The target is an FkbM family methyltransferase from Pseudomonadota.

Target sequence: MDALYARFVTPDDLVFDIGAHVGDRVAAFRRLGARVVAVEPQPALVRTLRLLYGRDADVTITATALGRSEGTVELRLNVDNPTVSTASAAFVQAADGAPGWEGQAWTRAIAVPVTTLDALIARHGTPAFVKIDVEGFEAEVLDGLTQPVPALSFEFTTIQRDVAQACLARCRALGYLRYNAALGESQELGDWRDAAGIAHWLDALPQEANSGDIYATL

Starting minibinder, 67 residues: MSEQYKKIIEALEEMRKETKNPKHKRIITVFLREFYKSAGDEERIKEVLDILLDVMEDQFPDEEENQ

Computed backbone of the complex, before any changes:
Amino acid sequence: MDALYARFVTPDDLVFDIGAHVGDRVAAFRRLGARVVAVEPQPALVRTLRLLYGRDADVTITATALGRSEGTVELRLNVDNPTVSTASAAFVQAADGAPGWEGQAWTRAIAVPVTTLDALIARHGTPAFVKIDVEGFEAEVLDGLTQPVPALSFEFTTIQRDVAQACLARCRALGYLRYNAALGESQELGDWRDAAGIAHWLDALPQEANSGDIYATL
Amino acid sequence: MSEQYKKIIEALEEMRKETKNPKHKRIITVFLREFYKSAGDEERIKEVLDILLDVMEDQFPDEEENQ
Repeated sequence: MDALYARFVTPDDLVFDIGAHVGDRVAAFRRLGARVVAVEPQPALVRTLRLLYGRDADVTITATALGRSEGTVELRLNVDNPTVSTASAAFVQAADGAPGWEGQAWTRAIAVPVTTLDALIARHGTPAFVKIDVEGFEAEVLDGLTQPVPALSFEFTTIQRDVAQACLARCRALGYLRYNAALGESQELGDWRDAAGIAHWLDALPQEANSGDIYATL
Repeated sequence: MSEQYKKIIEALEEMRKETKNPKHKRIITVFLREFYKSAGDEERIKEVLDILLDVMEDQFPDEEENQ
């Protein structure tokens, strides 16, 4: 984890952790000497982040979702599979009955505030790295970014390739030239590719690959 | 450290060992670490447990109690 992020993050860099969850990536960025803005909309996970990092002056906790504009979004919690939680109705529809996702049921929804990556940058400065893991809302998060940062990553799933392709299209429009990926929880990057190369790679992935993270640099 | 908290820690260690879900494993690992770091601080331990119960209600399935 630290070795992977050390490719993008140096001491005193600013990092945005979008969808910080229980802060295991916040811990990794802090070990690298970064200042972290941790963004998490779920109240119980925000309480967890405050418990862990509330006394760390180099961690700022923001209790919101990110999207294309300011507002409110309905976030759906999957209590039958608690690793999958999303504001995207399209993700819920795609997950219903798909191979490897059978028996997933969405049982709760909460309303959470929404801001943008641009608003966070205006408040905190430009980060050296942005990590995006918001369980199907990644394209909306990138739509709220109007100027590139040096590097970013976003989670993809094979059940929502169209979301990931929209993220790639947005990264291309922002000027990102170099792309890589790590499958699942491997933390192992493959070959660096151009925009067309990574888009093709993503389309060619078997559904059994399930998920991973795409990394983009200028 | 009370016997109740020792039993909670033992149950969490067993859950961490048995779970195949990576996000569940991360949650359990984080809270186990906080329990161990909070030994001797009864107020902190109560806070950690209260937050853990909140997280478990939202993040872990309990189909028998979700009705």

Every structure and every effect on binding described here is a computed prediction, not a measurement.

## V55Q

What happens when a small hydrophobic residue becomes a longer, polar one? V55, on the binder's third helix, rests against the target's A44, and the mutation V55Q turns it into glutamine.

Predicted affinity falls sharply compared with the starting design, which remains the parent, the design each new mutant is made from and compared with. The model cannot place this mutant on the target with confidence, so there are no new contacts to inspect. A plausible reason is that the spot beside A44 suits a compact, nonpolar side chain and leaves an amide short of room or hydrogen-bond partners.

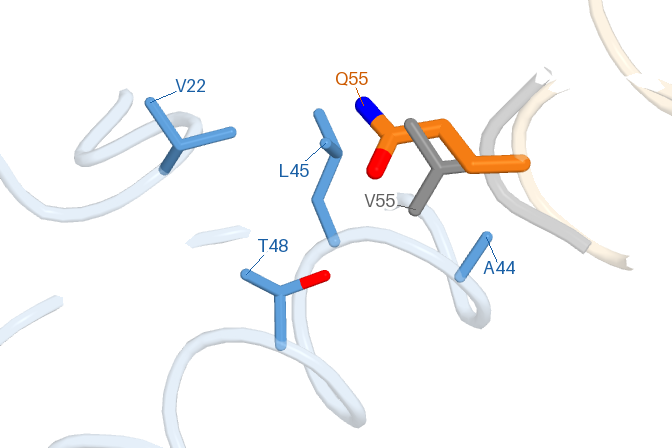
V55Q laid onto the parent's pose near target V22, A44, L45 and T48, with the old side chain in gray, the new one in orange and the target's residues in blue. Only one of the repeated predictions is pictured each time, with dashes for its possible hydrogen bonds; the text goes by what most predictions agree on, which may be fewer bonds.

## D50Q

Does position 50 need its charge? D50, also on the binder's third helix, forms a salt bridge with the target's R47, and D50Q substitutes a side chain that is polar but neutral.

The mutant is expected to be a weaker binder, and the parent stays. Q50 finds no lasting partner on the target, the binder shifts, and its D54 no longer rests against target A44. The attraction to R47 probably helps hold this helix in position.

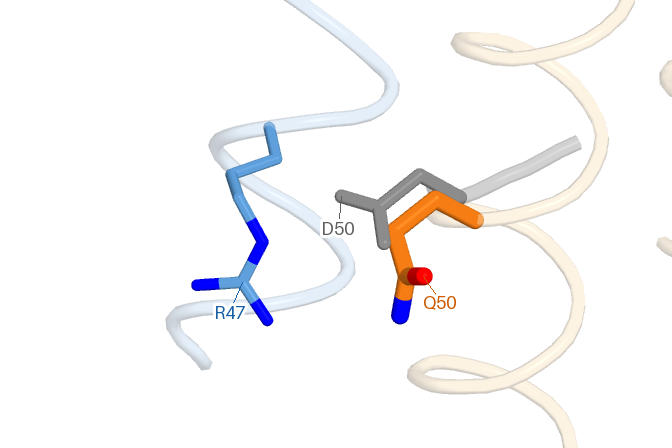
D50Q beside the target's R47.

## D54T

What about the aspartate one turn further along? The binder's D54 both touches target A44 and pairs with R47. D54T replaces it with a neutral, branched threonine.

This mutation is expected to reduce affinity and is not kept. T54 still touches A44, but the salt bridge is gone. Together with D50Q, this suggests that R47 is best met by negative charges on successive turns of the helix.

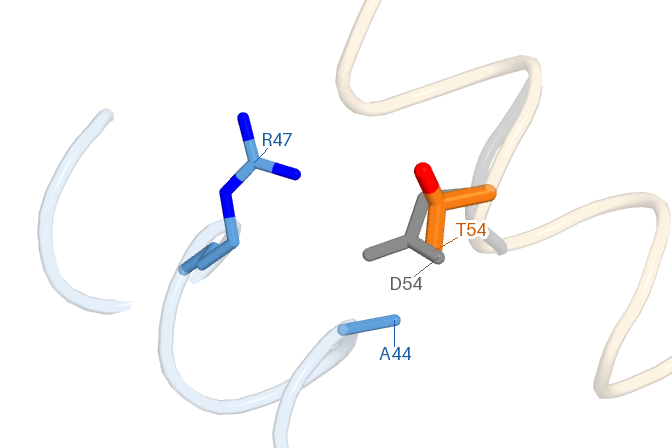
D54T with target A44 and R47, the parent laid onto the mutant's pose.

## Q59I

Can a hydrophobic side chain stand in for a hydrogen bond? Q59, toward the end of the binder's third helix, hydrogen-bonds to the target's Q42, and Q59I puts an isoleucine there.

By the model, the mutant is less likely to bind, so glutamine stays. I59 makes no consistent contact with the target, and the binder moves from its earlier position. Isoleucine's side chain cannot hydrogen-bond, and it apparently finds no packing to make up for that.

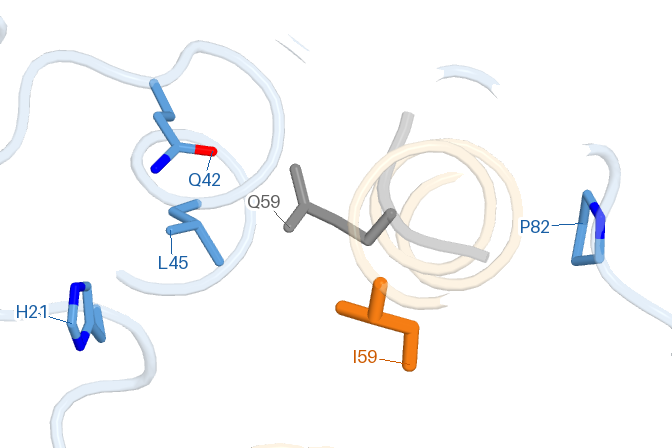
Q59I among the target's H21, Q42, L45 and P82.

## K23Y

How does an aromatic ring fare in place of a lysine? K23, on the binder's second helix, lies against the target's H21 and forms a salt bridge with E135. K23Y trades its flexible, positively charged chain for tyrosine.

The mutant is predicted to bind much more weakly and is set aside. Y23 does make contacts, hydrogen-bonding to target H21 and leaning on both H21 and T83. But the bridge to E135 disappears and the binder shifts, with its R26 losing a salt bridge to target E185 and its D54 losing touch with target A44. The new local contacts seem to be worth much less than the charge pairs and the overall fit they displace.

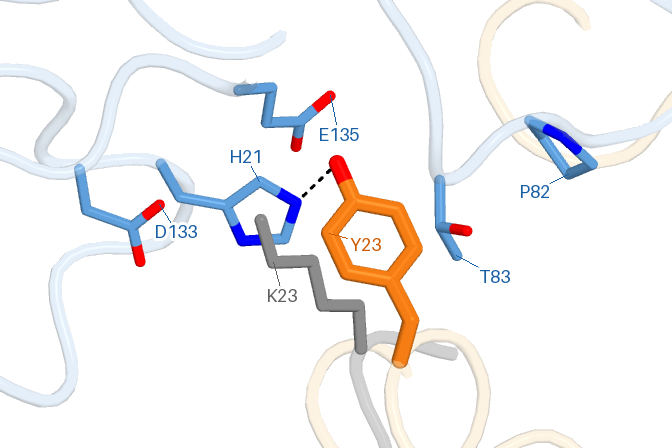
K23Y with the target's H21, P82, T83, D133 and E135.

## I51Y+P61W

What do two large aromatic residues do together? On the binder's third helix, I51 sits against the target's R47, T48 and L51, while P61, in the loop that follows, touches target V79, D80 and P82. This mutant carries I51Y+P61W.

Predicted affinity drops steeply, and neither mutation is carried forward. No reliable bound arrangement emerges. Tyrosine may be too bulky where the binder's helix meets the target's, or tryptophan may disrupt a loop that proline held in shape, but this mutant cannot tell those possibilities apart.

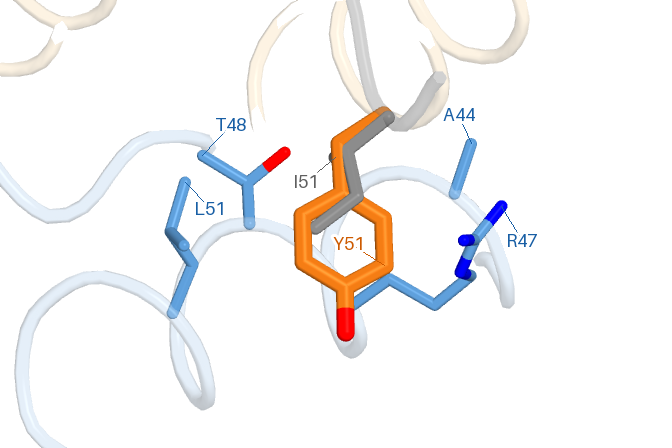
I51Y laid onto the parent's pose, with target A44, R47, T48 and L51.

## V30T+D62P

What comes of adding a hydroxyl at the interface and a proline in the tail? V30, on the binder's second helix, touches the target's V22 and L52, whereas D62, in the C-terminal loop, has no regular partner on the target. V30T+D62P changes both.

The double mutant is predicted to bind more tightly, and it becomes the parent. T30 keeps the contact with V22 but not with L52, and P62 makes no persistent contact in this model, so the contacts do not explain the gain. Threonine is close to valine in shape, and proline may stiffen the tail, but neither mutation can be credited separately.

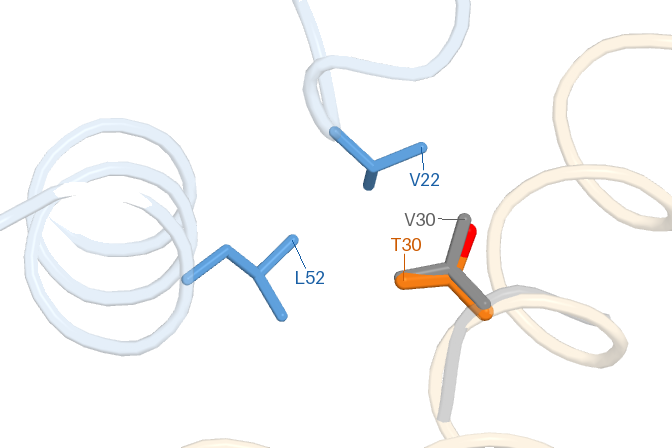
V30T with target V22 and L52, the earlier binder laid onto the mutant's pose.

## E64K

Does reversing a charge in the tail matter? The binder's E64 has no stable contact with the target, and E64K switches it from negative to positive.

Predicted affinity is about the same, and the parent keeps its glutamate. K64 does not engage the target either, which is probably why its charge matters little. Elsewhere, binder V55 picks up a contact with target L45, to no evident benefit.

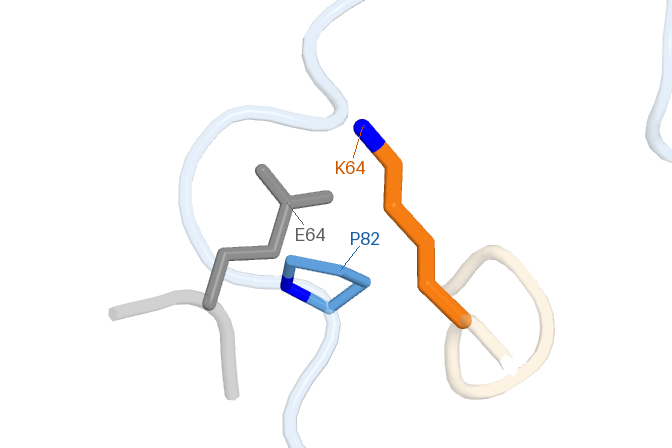
E64K with the target's P82, the parent laid onto the mutant's pose.

## T30Y+M56L

How does the interface respond to a ring on one helix and a branched side chain on another? In the parent, T30 touches the target's V22, and M56, on the third helix, lies against target F91. The mutations are T30Y+M56L.

This mutant is far less likely to bind, by the model, and both changes are dropped. Its position on the target is too uncertain to assign contacts. Tyrosine could crowd the space beside V22, or leucine could fit F91 less well than flexible methionine does, and the two effects are not separated here.

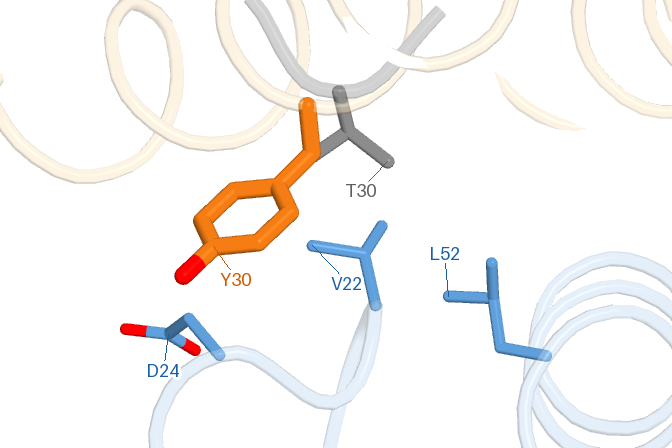
T30Y with the target's V22, D24 and L52.

## F31M

Is any sizeable hydrophobic residue enough at position 31? F31, on the binder's second helix, presses against the target's T48. F31M keeps the position nonpolar while replacing the ring with a flexible chain.

The result is a large fall in predicted affinity, so phenylalanine stays. The model no longer settles on a convincing complex. The rigid, flat ring may fill the space against T48, or brace the binder's own helices, in a way that methionine cannot.

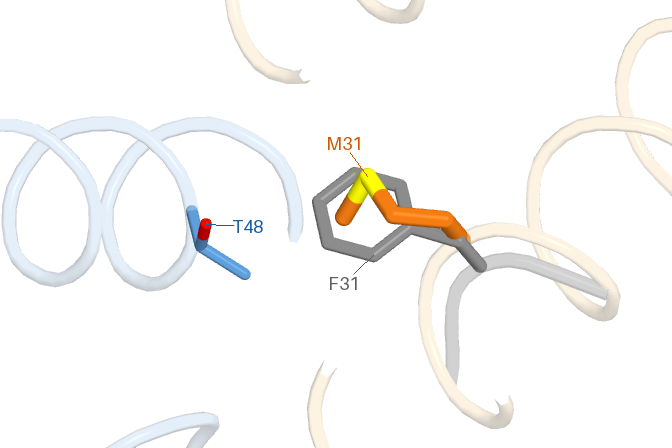
F31M next to the target's T48.

## T30F

What does a ring at position 30 do on its own? T30F replaces the binder threonine that touches target V22, this time leaving M56 alone.

The mutant is expected to be a much weaker binder, and T30 is retained. As with the tyrosine mutant, there is no trustworthy placement on the target. Valine and threonine are both accommodated here, while both mutants with a ring fare badly, which points to a limit on size. It also suggests that T30Y could account for the earlier loss, leaving the effect of M56L unknown.

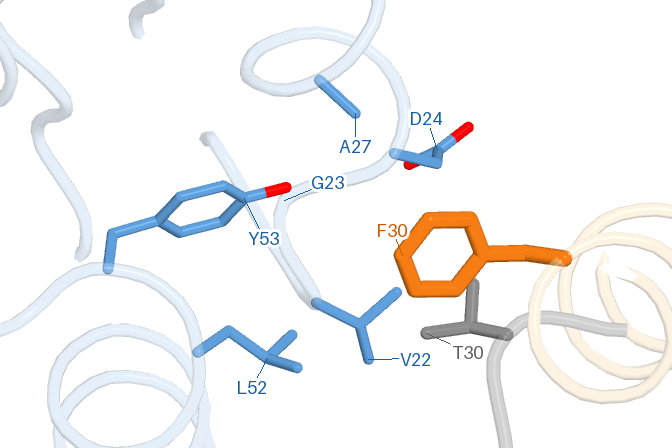
T30F among the target's V22, G23, D24, A27, L52 and Y53.

## I51V

What if position 51 loses a single carbon? The binder's I51 nestles against the target's R47, T48 and L51, and I51V shortens it while keeping it branched and hydrophobic.

Predicted affinity rises, making this mutant the new parent. V51 touches the same target residues, and binder D58 gains a contact with target A44. The smaller side chain may let the third helix settle more snugly against the target. That would also fit the poor showing of I51Y+P61W, although tyrosine was not tested alone.

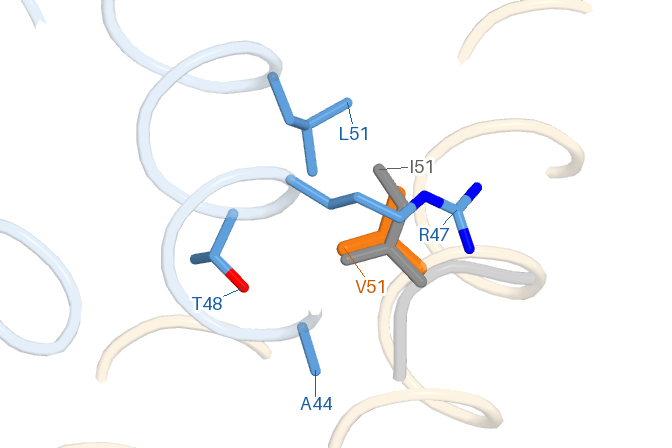
I51V with the target's A44, R47, T48 and L51.

## L12V

How does a similar trim play out on the first helix? There the binder's L12 rests against the target's F91, and L12V shortens it to valine.

The mutant is predicted to bind more weakly, so leucine remains. V12 still reaches F91, but binder L53 loses its contact with target W101, and binder K23 leaves target H21 while gaining a salt bridge with E135. Valine is shorter than leucine and less favorable in a helix, so it may unsettle the hydrophobic surface that the binder presents to F91 and W101.

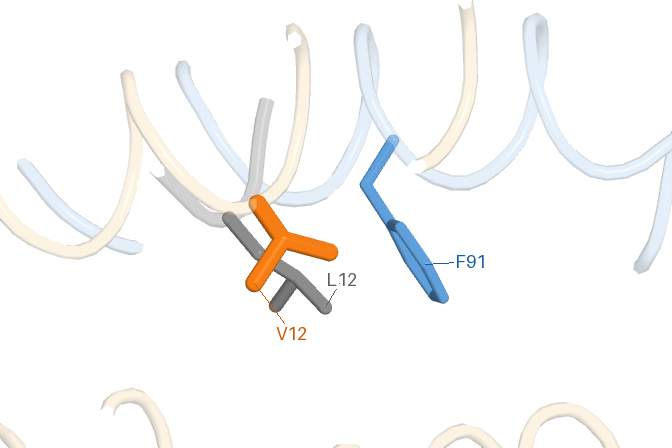
L12V beside the target's F91.

## D58E

Does length matter when the charge stays the same? In the current parent, D58 on the third helix touches the target's A44, and its backbone hydrogen-bonds to target N78. D58E extends the side chain by one methylene group.

The mutation is expected to enhance affinity, and it joins the parent. E58 lies against target Q42, P43, A44 and L77 and hydrogen-bonds to the backbone of A44, while the bond to N78 is gone. Binder R26 also regains its salt bridge with target E185, and binder E57 comes into contact with target W101. The extra reach probably brings the carboxylate to the start of a target helix, where exposed backbone NH groups welcome a negative charge.

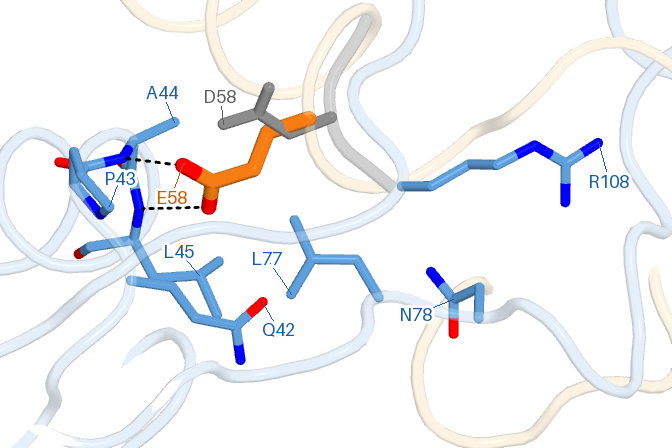
D58E with the target's Q42, P43, A44, L45, L77, N78 and R108.

## E64L

Would a hydrophobic residue in the tail find a partner? The binder's E64 still has no sustained contact with the target, and E64L replaces it with leucine.

Expected affinity is essentially unchanged, and the parent stands. L64 also stays free of any regular contact, while binder M56 loses touch with target W101 and binder P62 with target W106. With glutamate, lysine and leucine performing alike, position 64 appears to contribute little to the interface.

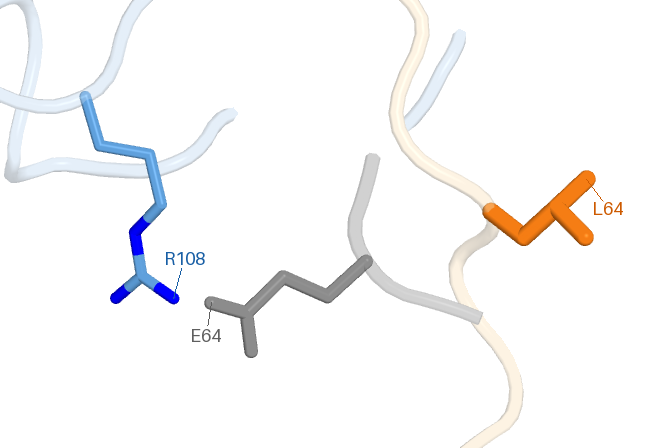
E64L with the target's R108.

## The resulting design

The best design overall carries V30T+I51V+D58E+D62P. It is predicted to bind far more tightly than the starting design, and its interface is modelled with confidence.

Final sequence: MSEQYKKIIEALEEMRKETKNPKHKRIITTFLREFYKSAGDEERIKEVLDVLLDVMEEQFPPEEENQ

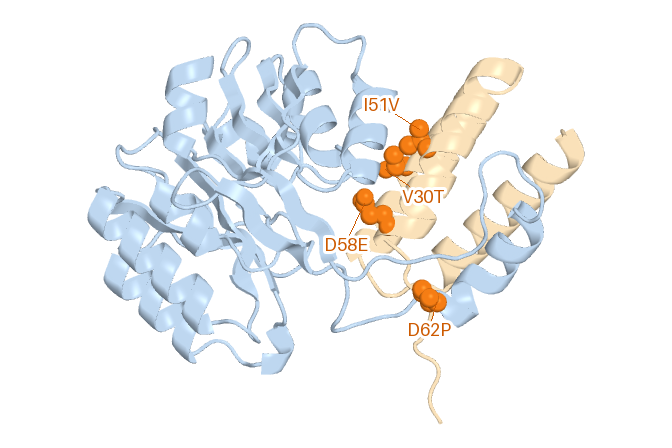
The whole final complex, with the target in pale blue, the binder in pale orange and the side chains of V30T+I51V+D58E+D62P as orange spheres.

## What this target wants from a binder

The predictions favor compact side chains where the binder's helices lie against the target: valine at 51 against target R47, T48 and L51, valine at 55 against A44, and threonine or valine at 30 beside V22. Larger hydrophobic residues belong elsewhere, with phenylalanine preferred at 31 against target T48 and leucine at 12 against F91. In the final model, the binder's I8, A11, M15, L52, L53 and M56 also gather around F91, though none of them was mutated alone.

Around this packing, the predictions favor specific polar partners. These are aspartates at binder positions 50 and 54 for target R47, glutamine at 59 for Q42, and a glutamate at 58 long enough to reach the backbone of A44. Lysine suits position 23, where it pairs with target E135 at the start and D133 in the final model. In the tail, proline at 62 is compatible with the best predicted binding, and position 64 tolerates very different side chains.

The changes the model disfavors are a ring at 30, possibly extra bulk at 51, a long polar residue at 55, and the loss of the ring at 31 or of length at 12. It also argues against giving up the charges at 23, 50 and 54 or the hydrogen bond at 59, even when the replacement still touches the target.